The target was an Ig-like domain-containing protein, and the sequence modelled may be only one domain of it. The binder was an antibody Fv with a heavy and a light chain, each numbered sequentially.

Target sequence: MKRPVLLALALASPLLGGCRFNFVPLIPPATSVTLPTRITQAELKRAGEELRLSVTLDGRLEPGYLTVHWFDGSRDLGTDSVFLDAAKRTAELTLPAPAPGAYRAVLSFGGTVLRQVELYEVKP

Starting binder, heavy and light chains: VH: QVQLQQPGAEVVKPGASVRLSCKASGYTFINHPTNWVKQRPGQGLEWIGNIYPLLDVTNHNEKFKSKATLTADTSSSTAYMQLSSLTSDDSAVYYCARRDLETHAFDYWGQGTTLTVSS VL: DVQMTQSPASLSVSVGETVTITCRASENIKKKLAWYQQKQGKSPQLLVYAASNLLAGVPSRFSGSGSGTQYSLKINSLQSEDFGSYYCQHYKAAPFTFGSGTKLEIK

Nothing here was measured in a binding experiment: the structures and the effects described are both the output of a structure prediction model.

The first candidate carried three edits in CDR-H2, heavy L54N + L55I + V57A. In the starting design, the first parent, L54 packed against target V106, L55 against target F71, R104, V106 and Q116, and V57 against target F71 and S74. Note on L54N + L55I + V57A: predicted binding went down by a wide margin, and the parent stayed. N54 only grazed target Q116, I55 kept F71 alone, and A57 kept S74 alone. Loss of hydrophobic surface probably contributed, though the three effects could not be separated.

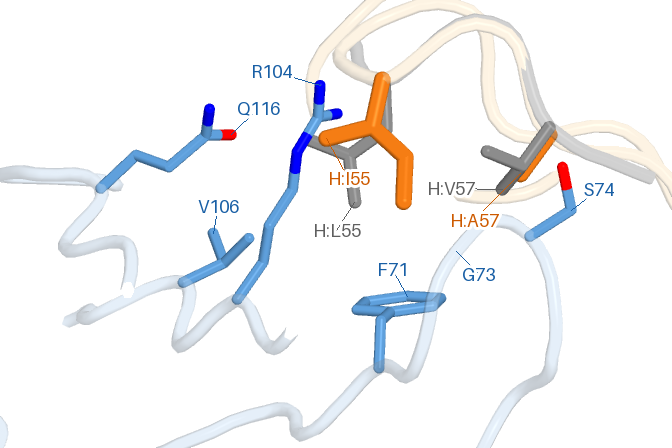
Close-up of heavy L55I and V57A near target F71, S74, R104, V106 and Q116, with the old side chains in gray, the new ones in orange and the target's residues in blue. Only one of the repeated predictions is pictured each time, with dashes for its possible hydrogen bonds; the discussion ignores those that don't recur across predictions.

The next candidate combined heavy Y52F + heavy V57I in CDR-H2 with light K30Y in CDR-L1. Y52 had packed against target H69 and F71, and V57 against target F71 and S74; K30 had no steady target contact. With these edits, the computed hold of the binder on the target tightened, and the candidate became the parent. F52 and I57 kept their predecessors' contacts, while Y30 packed against target P96. Elsewhere, the heavy N31 side chain H-bonded to the backbone of target G111, and heavy N50 H-bonded to target D76. The new aromatic contact at P96 may have helped, but no single edit could be credited.

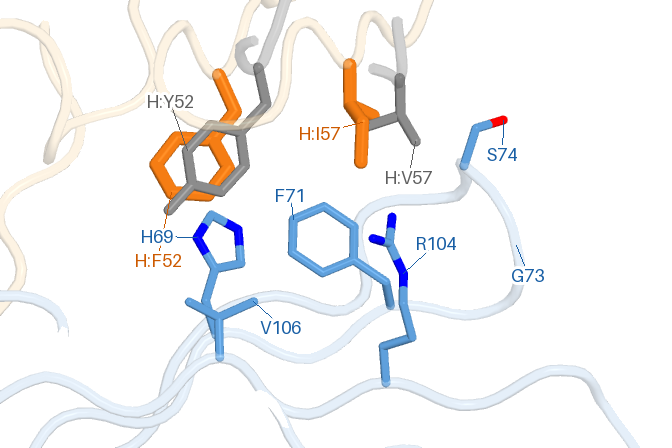
Close-up of heavy Y52F and V57I near target H69, F71, S74 and V106.

Heavy H104I, in CDR-H3, was tried alone. H104 had H-bonded to target T79 and packed against target T79 and D80. The H104I variant was predicted to bind the target far less avidly than the parent, which was retained. I104 still packed against T79 and D80 but, being nonpolar, made no side-chain H-bond. The contacts did not fully account for so large a drop.

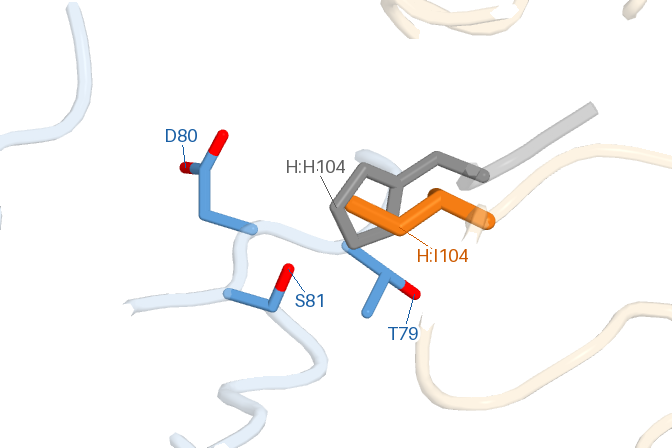
Close-up of heavy H104I near target T79, D80 and S81.

Another candidate joined heavy P33Y in CDR-H1 to heavy N50S + T58S in CDR-H2. P33 had packed against target H69, N50 had H-bonded to target D76, and T58 had only brushed target S74. After P33Y + N50S + T58S, the binder was predicted to hold on to the target far more loosely than the parent, which stayed in place. Y33 packed against target H69, D76 and G78 and H-bonded to H69 and D76, but S50 and S58 had no steady contact. The whole pose shifted, and F52 lost target F71. Perhaps the bulkier tyrosine forced that shift; the combination left this unproven.

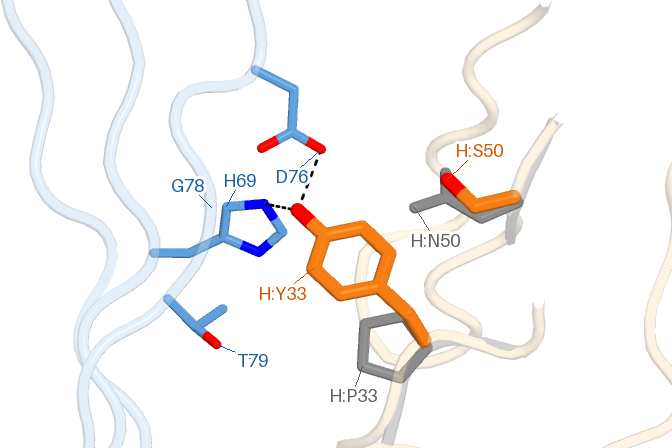
Close-up of heavy P33Y and N50S near target H69, D76, G78 and T79, with the old binder laid onto the new pose.

Heavy T28I changed a CDR-H1 residue with no steady target contact. T28I yielded a binder that, compared to the parent, was expected to grip the target about as firmly, so the parent did not change. I28 packed against target G111. Glycine has no side chain to pack against, which may be why the added contact counted for little.

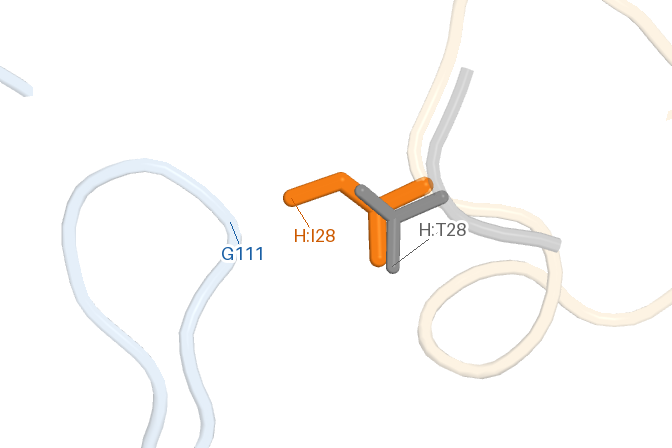
Close-up of heavy T28I near target G111.

The next candidate paired heavy R99Y + H104Y in CDR-H3 with light A94D in CDR-L3. R99 had formed a salt bridge with target D76, an H-bond to target H69 and packing against target T79. H104 had H-bonded to T79 and packed against T79 and D80, while the backbone of A94 had H-bonded to target R75 and D76. Note on R99Y + H104Y + A94D: predicted binding went down sharply, and the parent was kept. The model gave no trustworthy placement, so no new contacts could be read. Charge offers a plausible reason: one edit removed a positive charge that had paired with D76, and another added a negative one nearby.

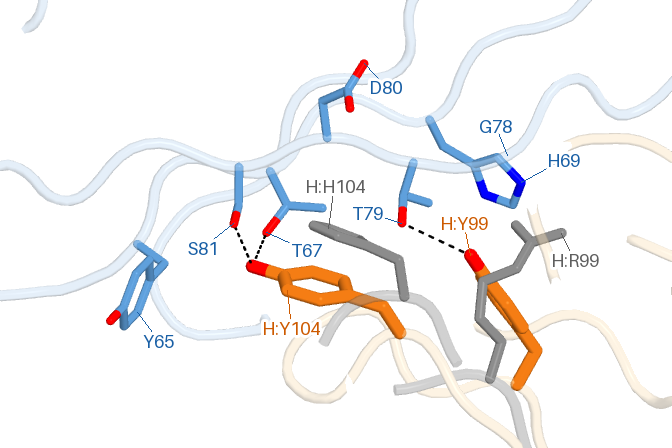
Close-up of heavy R99Y and H104Y near target H69, T79, D80 and S81.

Heavy N31S in CDR-H1, heavy L55I in CDR-H2 and light Y30R in CDR-L1 were then combined. N31 had H-bonded to the backbone of target G111 and packed against it, L55 had packed against target F71, and Y30 against target P96. With these edits, the predicted hold of the binder on the target was about unchanged, and the parent remained. S31 merely skimmed target G111, T112 and V113, whereas I55 and R30 kept their predecessors' contacts. Light K32 gained an H-bond to the backbone of target T79, and heavy R99 lost its H-bond to target H69; such gains and losses may have balanced.

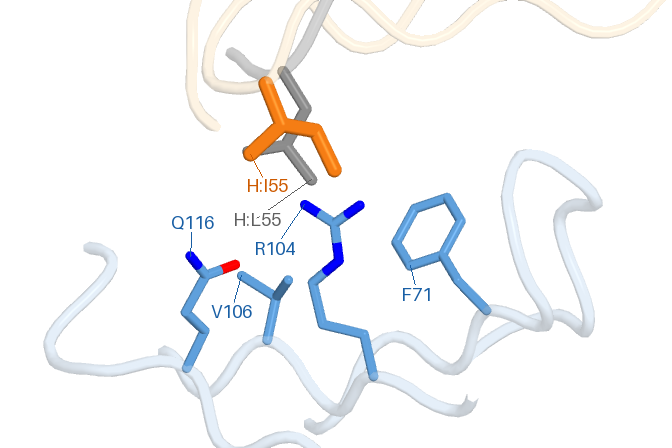
Close-up of heavy L55I near target F71, R104, V106 and Q116.

A further candidate carried heavy N50Y + F52Y in CDR-H2 and light F96R in CDR-L3. N50 had H-bonded to target D76, F52 had packed against target H69 and F71, and F96 against D76. The N50Y + F52Y + F96R variant was likely to bind the target about as well as the parent, which was not replaced. Y50 kept the H-bond to D76, Y52 kept F71 but not H69, and R96 just reached target T79. The pose shifted, and heavy L55 gained packing against target R104 and Q116. That packing may have offset the losses.

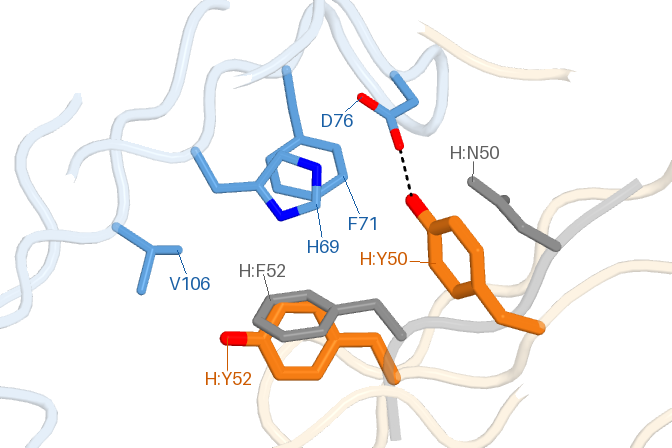
Close-up of heavy N50Y and F52Y near target H69, F71, D76 and V106.

Next came heavy L55E in CDR-H2, heavy L101E in CDR-H3 and light Y30I in CDR-L1. L55 had packed against target F71, L101 had packed against target T67 while its backbone H-bonded to target S81, and Y30 had packed against target P96. After L55E + L101E + Y30I, the binder was predicted to hold on to the target more loosely than the parent, which stood. E55 only skirted target H69, F71 and V106; E101 kept its backbone H-bond but lost T67; I30 kept P96. Charged glutamate probably suited these positions less well than leucine.

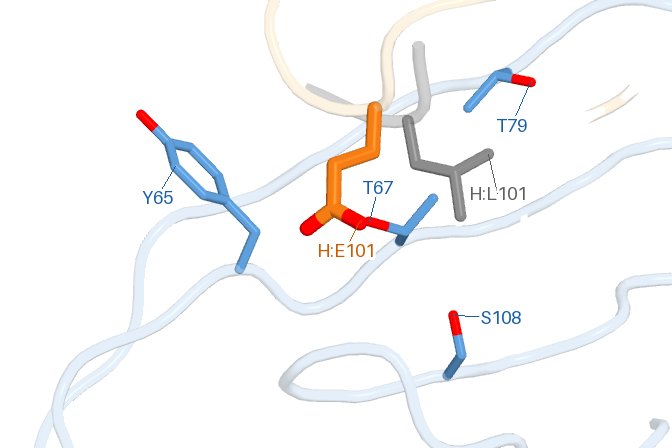
Close-up of heavy L101E near target Y65, T67, T79 and S108.

Heavy H104G returned to CDR-H3, where H104 still H-bonded to target T79 and packed against T79 and D80. H104G yielded a binder that, compared to the parent, was expected to grip the target about as firmly, and the parent was unchanged. G104 scarcely met T79. Heavy L101 instead packed against target H69 and T79, and its backbone H-bonded to T79, while the H-bonds of N50 to D76 and R99 to H69 disappeared. The new leucine contacts may have compensated.

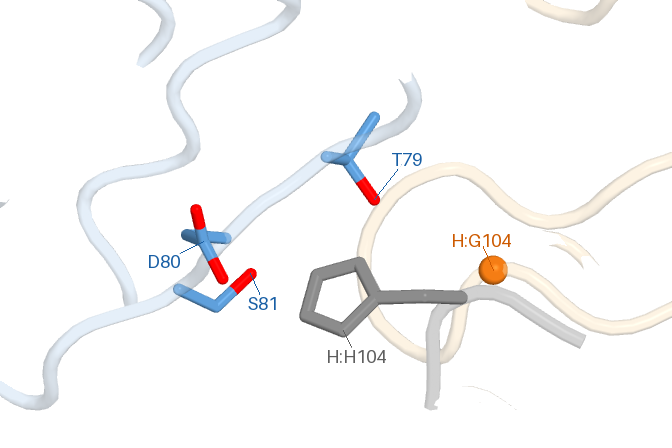
Close-up of heavy H104G near target T79, D80 and S81.

The following candidate combined heavy F52I + I57T in CDR-H2 with light Y30L in CDR-L1. F52 had packed against target H69 and F71, I57 against target F71 and S74, and Y30 against target P96. Note on F52I + I57T + Y30L: predicted binding went down by a large amount, leaving the parent in place. I52 kept only F71, T57 touched F71 lightly, and L30 packed against target P96 and P98. Losing an aromatic ring at 52 and hydrophobic bulk at 57 may have weakened the CDR-H2 contact.

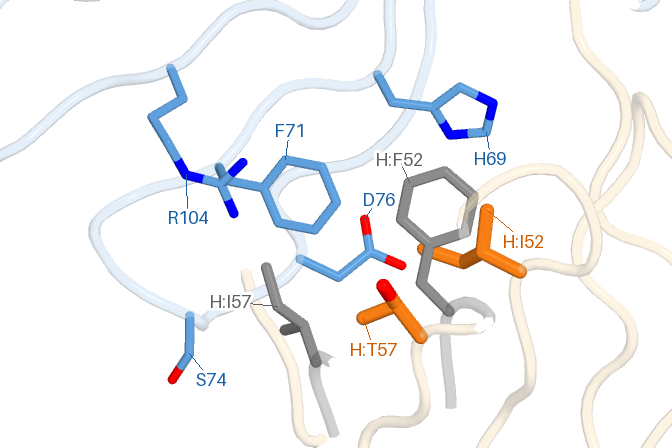
Close-up of heavy F52I and I57T near target H69, F71, S74 and R104.

Light K32H was a single edit in CDR-L1. K32 lay lightly against target L77 and L95 in the parent, although in the starting design it had formed a salt bridge with target D80. With K32H, the computed hold of the binder on the target loosened greatly, and the parent was retained. H32 did H-bond to D80. Lysine's positive charge may nevertheless matter beside this acidic residue, since histidine is mostly neutral at neutral pH.

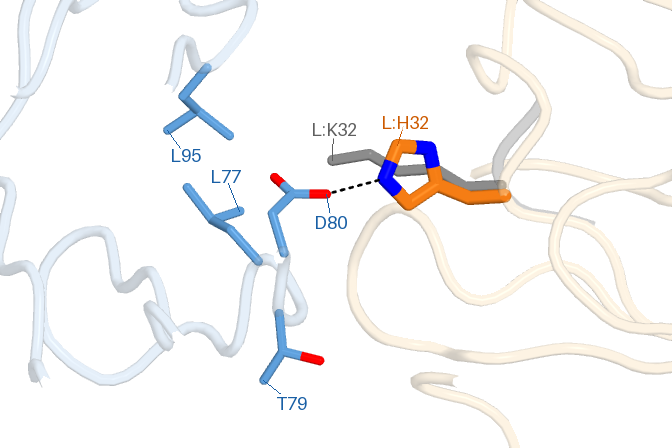
Close-up of light K32H near target L77, T79, D80 and L95.

Heavy P33I, also alone, replaced a CDR-H1 proline that packed against target H69. The P33I variant was likely to bind the target more avidly than the parent, and it took over that role. I33 kept the H69 contact, while heavy L55 lost its packing against target F71 and R99 its H-bond to H69. The contacts listed did not explain the gain; isoleucine's greater hydrophobic bulk was one possible cause.

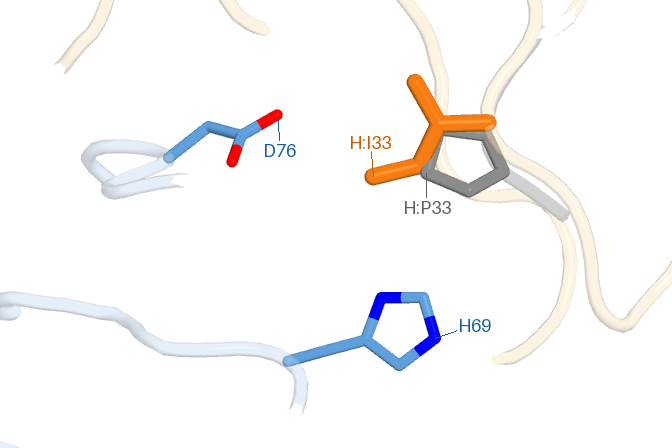
Close-up of heavy P33I near target H69 and D76.

On this new parent, heavy H104G in CDR-H3 was joined by light K32Y in CDR-L1 and light A94S in CDR-L3. H104 now H-bonded to target T79 and S81, including their backbones, and packed against T79, D80 and S81. K32 formed a salt bridge with D80, and the A94 backbone H-bonded to target R75 and D76. After H104G + K32Y + A94S, the binder was predicted to hold on to the target far more loosely than the parent, which was kept. No reliable placement emerged to show new contacts. Loss of lysine's charge opposite D80 was a likely contributor, but not an isolated one.

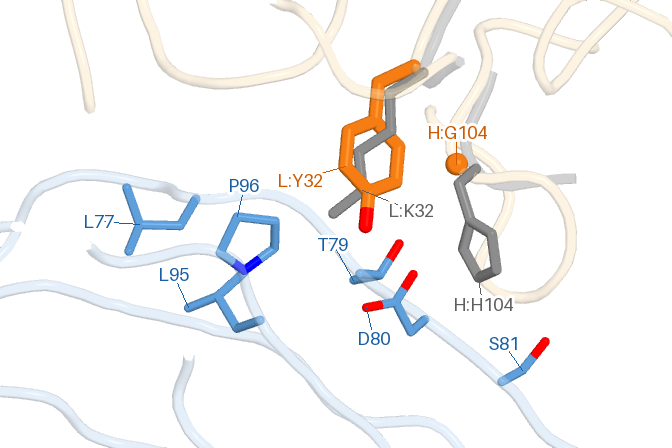
Close-up of heavy H104G and light K32Y near target L77, T79, D80 and S81, with the variant laid onto the earlier design's pose.

Heavy T28I was tried again, now beside I33; T28 still had no steady target contact. T28I yielded a binder that, compared to the parent, was expected to grip the target about as firmly, so the parent held its place. I28 again packed against target G111, with little apparent benefit from a contact to a residue lacking a side chain.

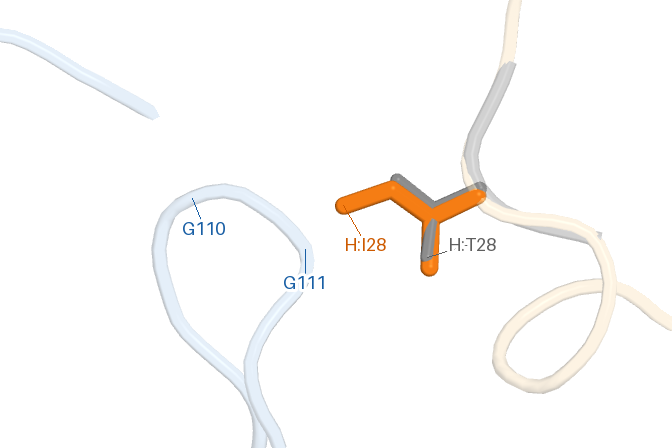
Close-up of heavy T28I near target G110 and G111, with the old binder laid onto the new pose.

Heavy H104I + F106L in CDR-H3 were combined with light A94S in CDR-L3. H104 had the same H-bonds and packing around target T79, D80 and S81 as before, F106 had no steady target contact, and the A94 backbone H-bonded to target R75 and D76. Note on H104I + F106L + A94S: predicted binding went up, and the candidate became the parent. I104 packed against T79 alone, L106 still had no steady contact, and S94 kept both backbone H-bonds while also packing against D76. Heavy N31 gained a backbone H-bond to target H69 and packing against target V113, and F52 gained target V106. These new contacts may have outweighed the lost histidine H-bonds, but the edits were not separated.

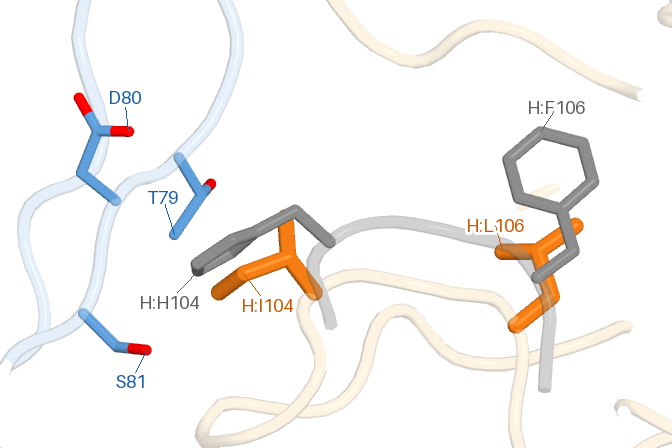
Close-up of heavy H104I and F106L near target T79, D80 and S81.

That candidate was the overall best, with a predicted hold on the target far tighter than the starting design's. It combined heavy P33I, Y52F, V57I, H104I and F106L with light K30Y and A94S.

Final binder, heavy and light chains: VH: QVQLQQPGAEVVKPGASVRLSCKASGYTFINHITNWVKQRPGQGLEWIGNIFPLLDITNHNEKFKSKATLTADTSSSTAYMQLSSLTSDDSAVYYCARRDLETIALDYWGQGTTLTVSS VL: DVQMTQSPASLSVSVGETVTITCRASENIYKKLAWYQQKQGKSPQLLVYAASNLLAGVPSRFSGSGSGTQYSLKINSLQSEDFGSYYCQHYKASPFTFGSGTKLEIK

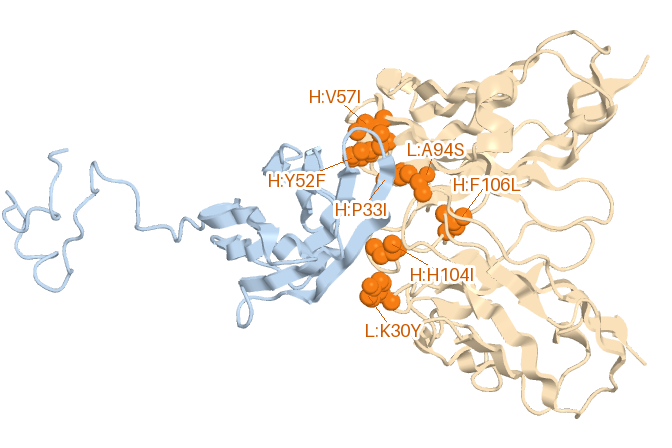
The whole final complex, with the target in pale blue, the binder in pale orange and the side chains that differ from the start as orange spheres.

The predictions favored a binder that set hydrophobic heavy-chain side chains against target H69 and F71 and answered acidic D76 and D80 with polar or positive ones. Heavy 33 favored isoleucine, the clearest single gain. Heavy 52 appeared to suit an aromatic residue, and heavy 57 a branched hydrophobic one; isoleucine at 52, and alanine or threonine at 57, appeared only in weaker combinations. Heavy 55 was best left as leucine: isoleucine gave mixed results in combinations, and glutamate came with a loss.

Light K32 was the position to protect, since histidine alone was costly and tyrosine appeared in another poor combination. Heavy R99 and N59 both reached D76 in the final model and were sensible to keep, although R99 was changed only alongside other edits and N59 never. At heavy 50, asparagine or tyrosine could H-bond to D76, whereas serine lost that contact in a poor combination. Light 94 bonded through its backbone and accepted serine in the final design; aspartate, which adds negative charge near D76, was best avoided.

Some positions stayed unsettled. Light Y30 supplied packing against target P96, but its replacements were never tested alone. Heavy 104 depended on context: glycine alone was neutral, and isoleucine alone was harmful, yet isoleucine belonged to the final combination. Heavy T28 tolerated isoleucine without benefit, so edits there were a low priority.